Engineer: The target is tRNA 2-thiouridine synthesizing protein A (TusA) from Nitrososphaerota: MKLMTEDLNISQILDQKGLLCPLPIINTAKEISKLSSGQILKVIATDPGAPIDFEGWAHTTGNILLESTVEETSPKTFVFHIQKK

The starting design is a 92-residue minibinder: SVVAMVRRVRAGEGSIDQRALMQAVEEEAERAGTPEEVLRVVEAAYEELRRDPRLSQVAFMASLAVRWYRGTPETFTRAEFIQQIKSFRDVL

The two are predicted to dock like this:
């Protein structure tokens, strides 16, 4: 799969900039519960712990972390594409 | 206690219901009188939950609650901590 988001069928975008642990994970879990298997949620976060948290969350739930990227904004912006299992 | 409940589930007694397990954590935590007592309830639950891979989702959520409180203990009241536990239960 290409790294560019234009090749993904994103079903929903969840903006979590400015929120800290545990809110991005809680809100992601809520949004994923509304999706059907195979649908993709794009999550945007600025919490420095988000990459580790989303990796752990995807692993324990079985959802698929398709992409995890960093944009060099101020503050840094993390972008996750998560596919509902 | 929630620890005893988790141990019975791990031993094969009853079905695995991770939302129900987190609800049990919430209920025991609500009986605690201070944020530090709430933390102890959640930590004790986490230590038992993490020992069984079938319970990994609720274990992960408990671990976030522990890390959140330990990172900013002076910032949050008992009521706020309980509300975060409820939020974790609701997404399981």
């Amino acid at each position: 799969m290409k790294l560019m988001t234009e090749d993904l069928n994103i079903s929903q975008i969840l903006d979590q900039k400015g929120l800290l642990c545990p809110l991005p994970i809680i809100n992601t879990a809520k949004e994923i519960s509304k999706l059907s298997s195979g649908q993709i949620l794009k999550v945007i976060a600025t919490d420095p712990g988000a990459p580790i948290d989303f990796e752990g969350w995807a692993h324990t739930t079985g959802n698929i972390l398709l992409e995890s990227t960093v944009e060099e904004t101020s503050p840094k912006t993390f972008v996750f594409h998560i596919q509902k299992k | 206690s929630v620890v005893a409940m988790v141990r019975r589930v791990r031993a094969g007694e009853g079905s695995i219901d991770q939302r129900a397990l987190m609800q049990a954590v919430e209920e025991e935590a609500e009986r605690a009188g201070t944020p530090e007592e709430v933390l102890r309830v959640v930590e004790a639950a986490y230590e038992e939950l993490r020992r069984d891979p079938r319970l990994s989702q609720v274990a992960f959520m408990a671990s976030l609650a522990v890390r959140w409180y330990r990172g900013t203990p002076e910032t949050f009241t008992r009521a706020e901590f309980i509300q975060q536990i409820k939020s974790f239960r609701d997404v399981l």

How does it sit?

Analyst: Every structure and outcome here is computed, with no binding measured. On the binder's fourth helix, Phe60 lies against the target's Asp53, Gly56, Trp57 and Thr60, and Arg67 forms a salt bridge with Asp53. Ser56 meets target Thr60, Gln57 meets Thr61, Met61 and Leu64 touch Ile25, and Trp68 rests on Pro22. From the fifth helix, Gln84 reaches target Pro22, Phe88 covers Pro22 and Ile26, and Val91 meets Ala29 and Lys30.

Engineer: Any binding penalty from the binder replacement F76I?

Analyst: Yes, a predicted penalty. Phe76 sits in a loop without steady target contact, so the contacts don't explain why this candidate lacks a reliable pose.

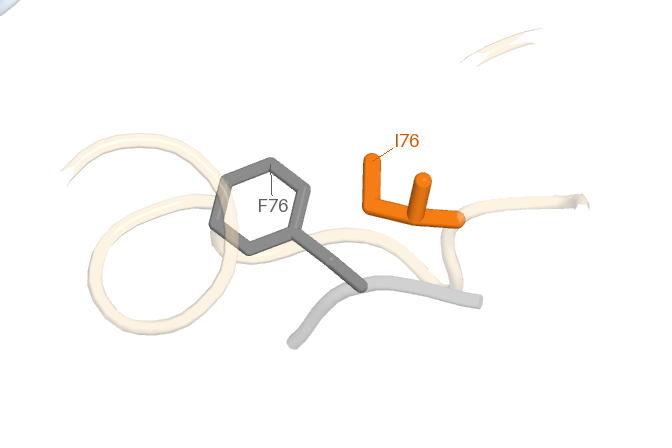
F76I has no target residue near enough to draw; close-ups show old side chains gray, new ones orange and target residues blue. The close-ups each come from a single predicted structure, whose polar contacts are dashed; the text goes by what most predictions agree on, which may be fewer bonds.

Engineer: Is the R67Y version a better binder than the start?

Analyst: No, it's predicted to be poorer, and its placement is uncertain. Tyrosine lacks the positive charge that pairs with target Asp53, which may be the cost.

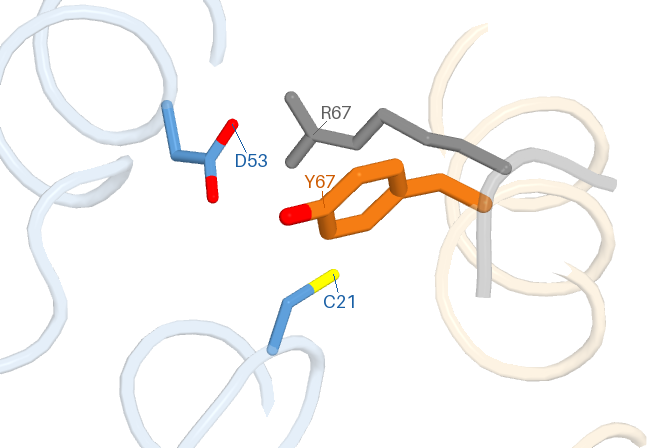
R67Y, overlaid on the earlier pose, with target Cys21 and Asp53.

Engineer: Should A65L go into affinity maturation?

Analyst: Yes; it seems to boost predicted binding, and this becomes the working design. Neither residue at this fourth-helix position steadily touches the target, and binder Gln84 loses its contact with Pro22, so the interface leaves the gain unexplained.

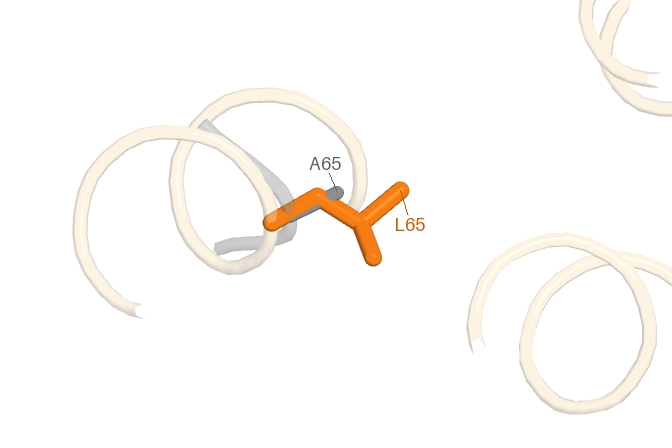
A65L, with no target residue close enough to show.

Engineer: Is F60S likely to hurt the interaction?

Analyst: Yes, the prediction is far worse. Serine swaps a ring spanning target Asp53, Gly56, Trp57 and Thr60 for a small polar group. Lost packing may contribute, but no dependable pose confirms that.

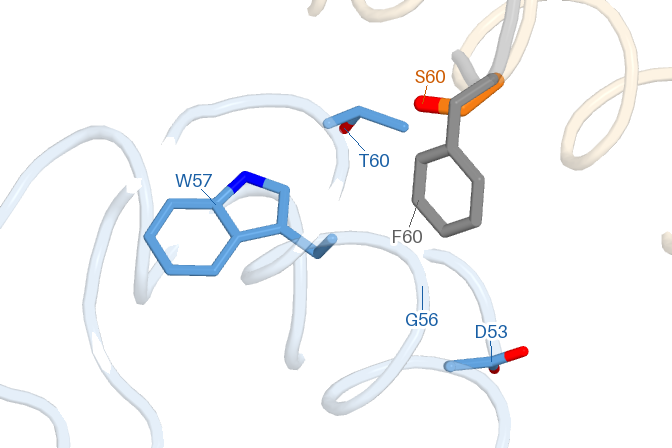
F60S, overlaid on the earlier pose, with target Asp53, Gly56, Trp57 and Thr60.

Engineer: Is F60T a gain-of-affinity replacement?

Analyst: No, it sharply reduces predicted affinity. Threonine branches close to the backbone, which helices generally tolerate poorly, and lacks the ring's reach. Its own contacts are uncertain.

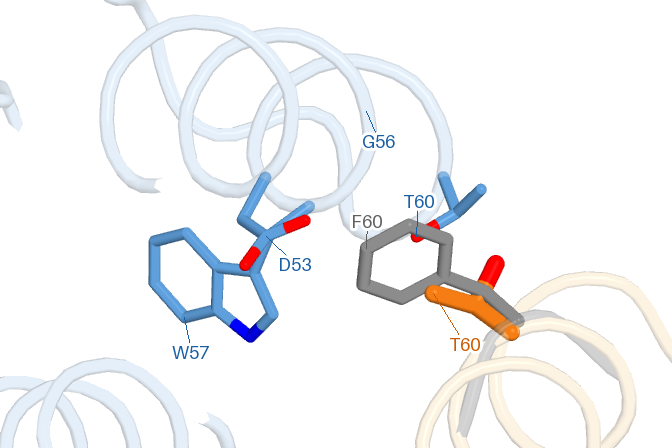
F60T on the earlier pose, beside target Asp53, Gly56, Trp57 and Thr60.

Engineer: Is F60Y bad news for binding?

Analyst: Yes, very bad news in the prediction. Tyrosine keeps the ring and adds only a hydroxyl, yet no trustworthy pose emerges. Being aromatic is evidently not enough against this target helix.

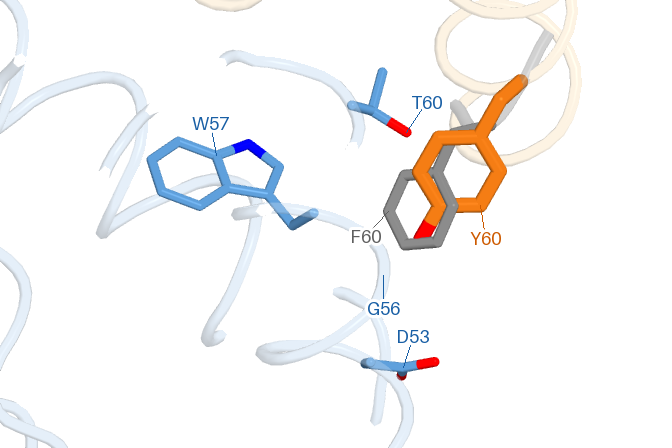
F60Y with target Asp53, Gly56, Trp57 and Thr60.

Engineer: Any penalty from W68G?

Analyst: None; it's a large predicted bonus, and it carries forward. Trp68 lies against target Cys21 and Pro22 in the working design, whereas glycine only grazes them. Meanwhile binder Arg67 gains contact with Cys21, and Gln84 with Pro22 and Ile26. Removing the bulky ring may let its neighbours settle closer to this target loop.

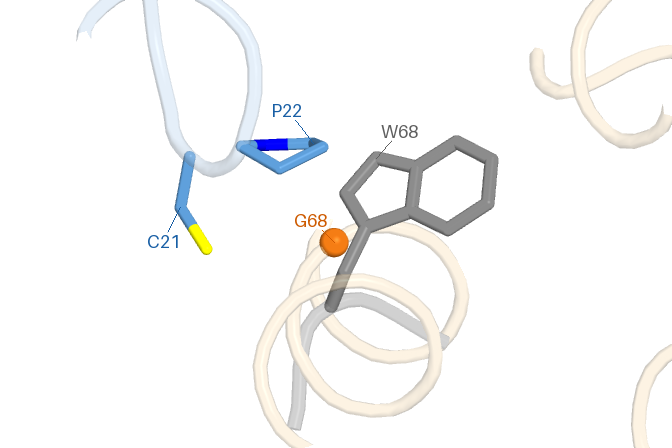
W68G with target Cys21 and Pro22.

Engineer: Is the F88Y version better than the working design?

Analyst: No, it's modelled as a far poorer binder. Phe88 now covers target Pro22, Ile25 and Ile26; tyrosine keeps both isoleucines but loses Pro22. Its hydroxyl may fit badly on this nonpolar patch.

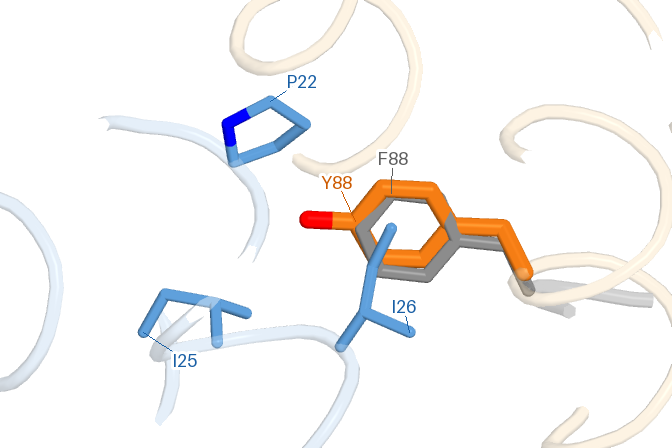
F88Y with target Pro22, Ile25 and Ile26.

Engineer: Should F60K+Q84R go forward?

Analyst: No; the pair seems to undermine predicted binding severely. Positive charges replace both the ring against target Trp57 and the glutamine against Pro22 and Ile26. The new pose is unreliable, and neither replacement can be blamed alone.

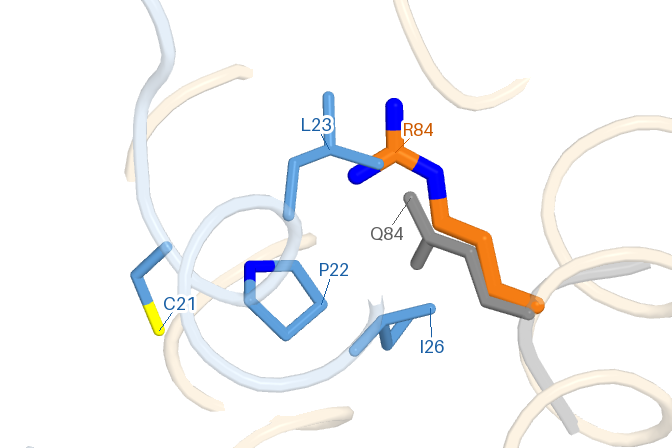
Q84R, overlaid on the earlier pose, with target Cys21, Pro22, Leu23 and Ile26.

Engineer: Is F60N likely to hurt?

Analyst: No, the computed interaction stays about the same, and Phe60 is retained. Asparagine keeps only the contact with target Thr60, so contacts don't explain this tolerance. The ring is apparently dispensable here, although this candidate carries Gly68 and the serine and threonine versions do not.

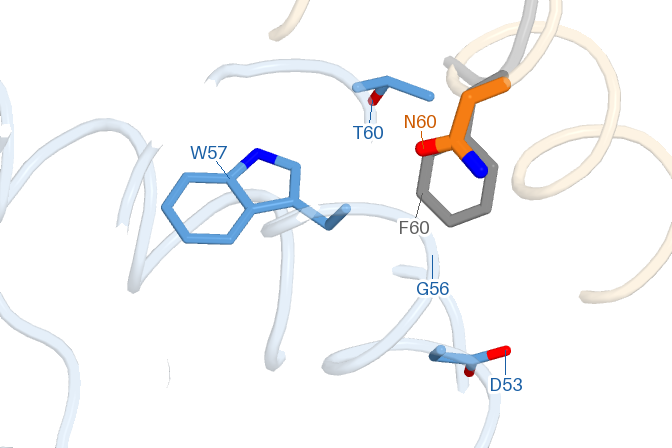
F60N with target Asp53, Gly56, Trp57 and Thr60.

Engineer: Is M61Y+F76I a gain-of-affinity pair?

Analyst: Yes, predicted affinity improves, and both join the working design. Met61 has no steady target contact by this stage, while Tyr61 lies against target Trp57 and hydrogen-bonds to it. Binder position 76 stays off the interface. Tyrosine is the plausible contributor, since F76I alone hurts the starting design, but this candidate doesn't separate them.

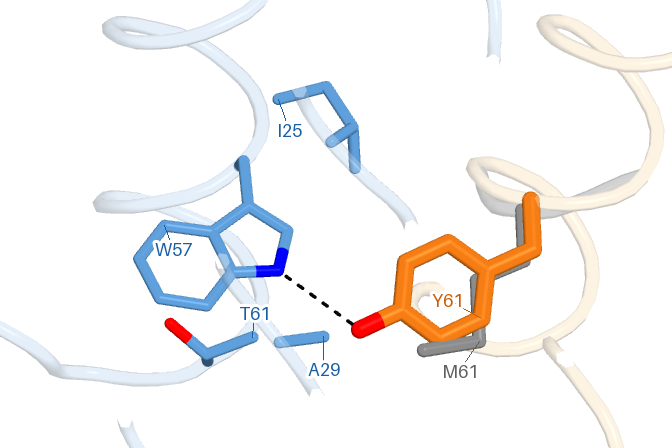
M61Y with target Ile25, Ala29, Trp57 and Thr61.

Engineer: Any binding penalty from R67K?

Analyst: None predicted, and no bonus either, so arginine stays. Lysine preserves both the salt bridge to target Asp53 and the contact with Cys21. Together with the tyrosine result, that suggests positive charge matters more than exact shape.

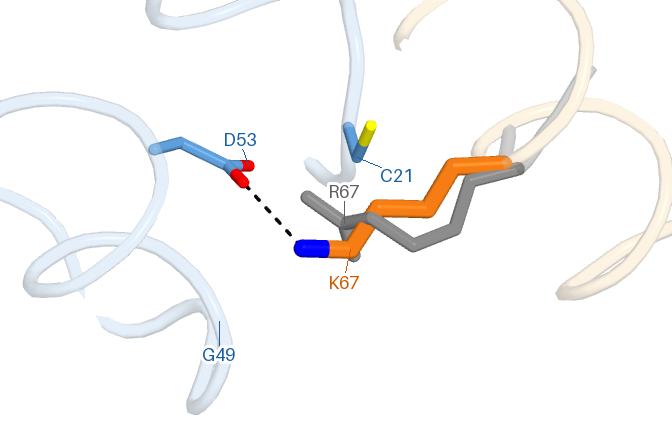
R67K with target Cys21, Gly49 and Asp53.

Engineer: Does F60R make a better binder?

Analyst: No, a poorer one by prediction. Arginine still meets target Gly56, Trp57 and Thr60 and adds a hydrogen bond to the Gly56 backbone. However, the Asp53 contact goes, and binder Leu64 loses target Cys21. The added bond apparently doesn't compensate for the altered fit.

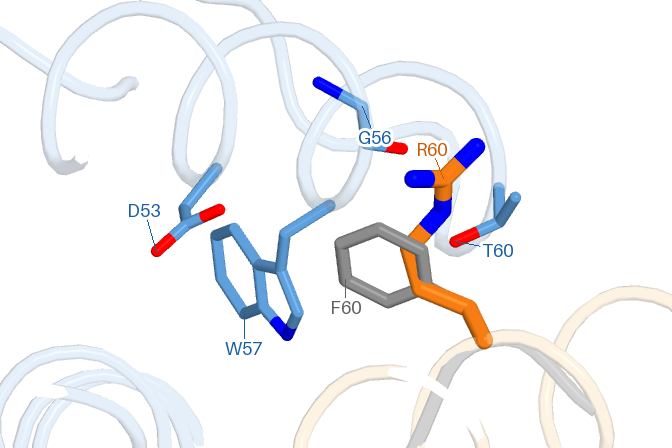
F60R with target Asp53, Gly56, Trp57 and Thr60.

Engineer: Should Y61F go into affinity maturation?

Analyst: No; it seems to weaken modelled binding. Phenylalanine still rests against target Trp57 but cannot make the hydrogen bond. Only the hydroxyl is removed, which supports a role for that bond.

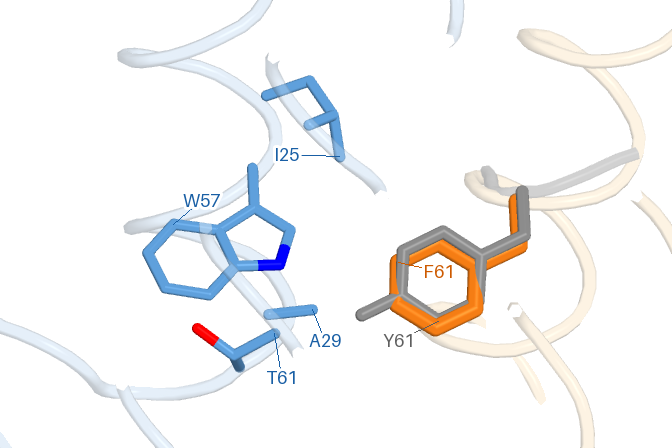
Y61F with target Ile25, Ala29, Trp57 and Thr61.

Engineer: Is S87V+F88W likely to hurt the interaction?

Analyst: Yes, it's expected to hurt greatly. On the fifth helix, Ser87 touches target Ile26 and hydrogen-bonds to Lys30; valine touches both without that bond. Trp88 keeps target Ile25 and Ile26 but, like tyrosine, loses Pro22. Either replacement, or both, could be responsible.

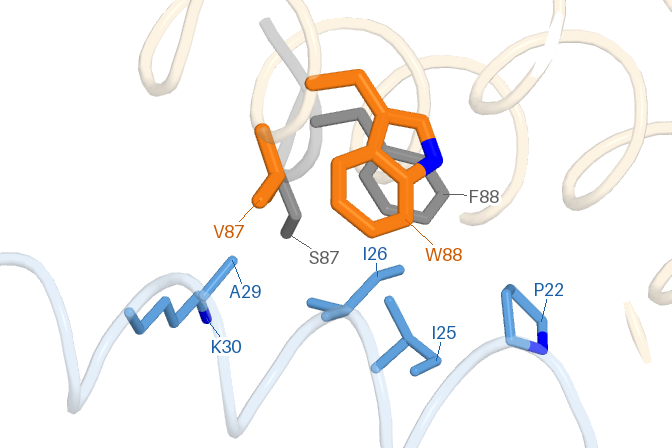
S87V+F88W with target Pro22, Ile25, Ile26, Ala29 and Lys30.

Engineer: Does Q84I gain affinity?

Analyst: No, it reduces predicted affinity. Glutamine lies against target Pro22 and Ile26, while isoleucine only brushes Pro22 and Leu23, and binder Phe88 loses Ile25. The shorter, branched side chain may lack the necessary reach.

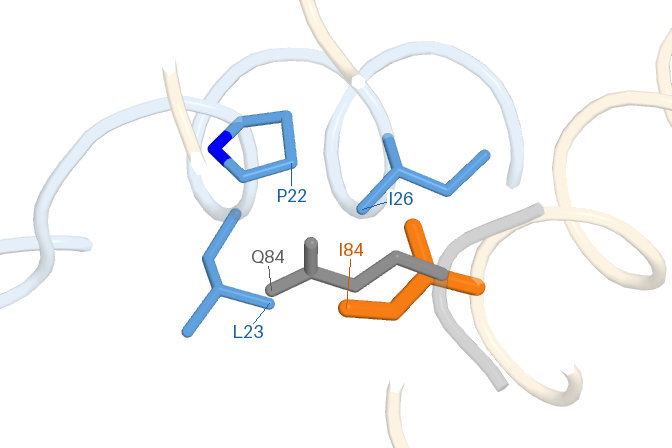
Q84I with target Pro22, Leu23 and Ile26.

Engineer: Is V91E bad news for binding?

Analyst: Yes, according to the prediction. Glutamate keeps valine's contacts with target Ala29 and Lys30 but forms no salt bridge, and binder Ser87 loses its hydrogen bond to Lys30. The new charge may disturb that arrangement.

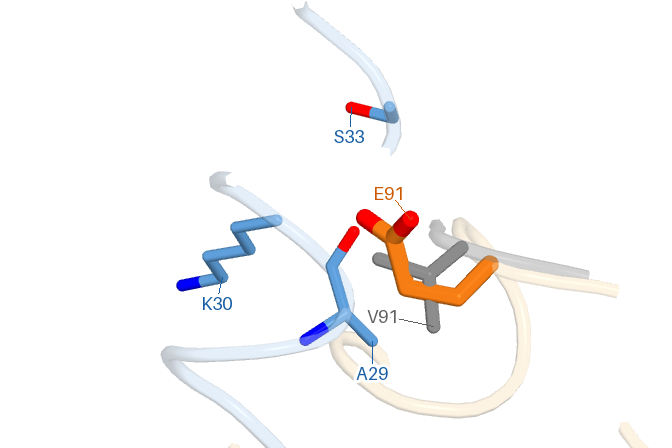
V91E with target Ala29, Lys30 and Ser33.

Engineer: Which design comes out best?

Analyst: The one carrying M61Y+A65L+W68G+F76I, which has a confidently modelled interface and is predicted to bind far better than the start: SVVAMVRRVRAGEGSIDQRALMQAVEEEAERAGTPEEVLRVVEAAYEELRRDPRLSQVAFYASLLVRGYRGTPETITRAEFIQQIKSFRDVL

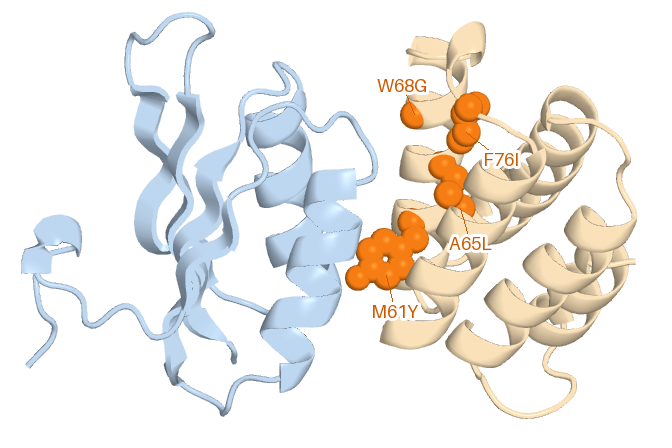
The final complex, with the target pale blue, the binder pale orange and side chains that differ from the start as orange spheres.

Engineer: What does this target want from a binder?

Analyst: On the binder's fourth helix, the predictions favor tyrosine at 61 to hydrogen-bond with target Trp57, arginine or lysine at 67 to pair with Asp53, and glycine over tryptophan at 68, beside Cys21 and Pro22. Phenylalanine suits 60, with asparagine comparable, while serine, threonine, tyrosine and arginine fare worse. Leucine at 65 helps without steady target contact. Binder Gln57 and Leu64 also line the interface, though no candidate varies them.

On the fifth helix, they favor Gln84 and Phe88 against the nonpolar patch around target Pro22 and Ile26, with Ser87 and Val91 beside target Lys30. They argue against isoleucine at 84, tyrosine at 88, the S87V+F88W pair and glutamate at 91.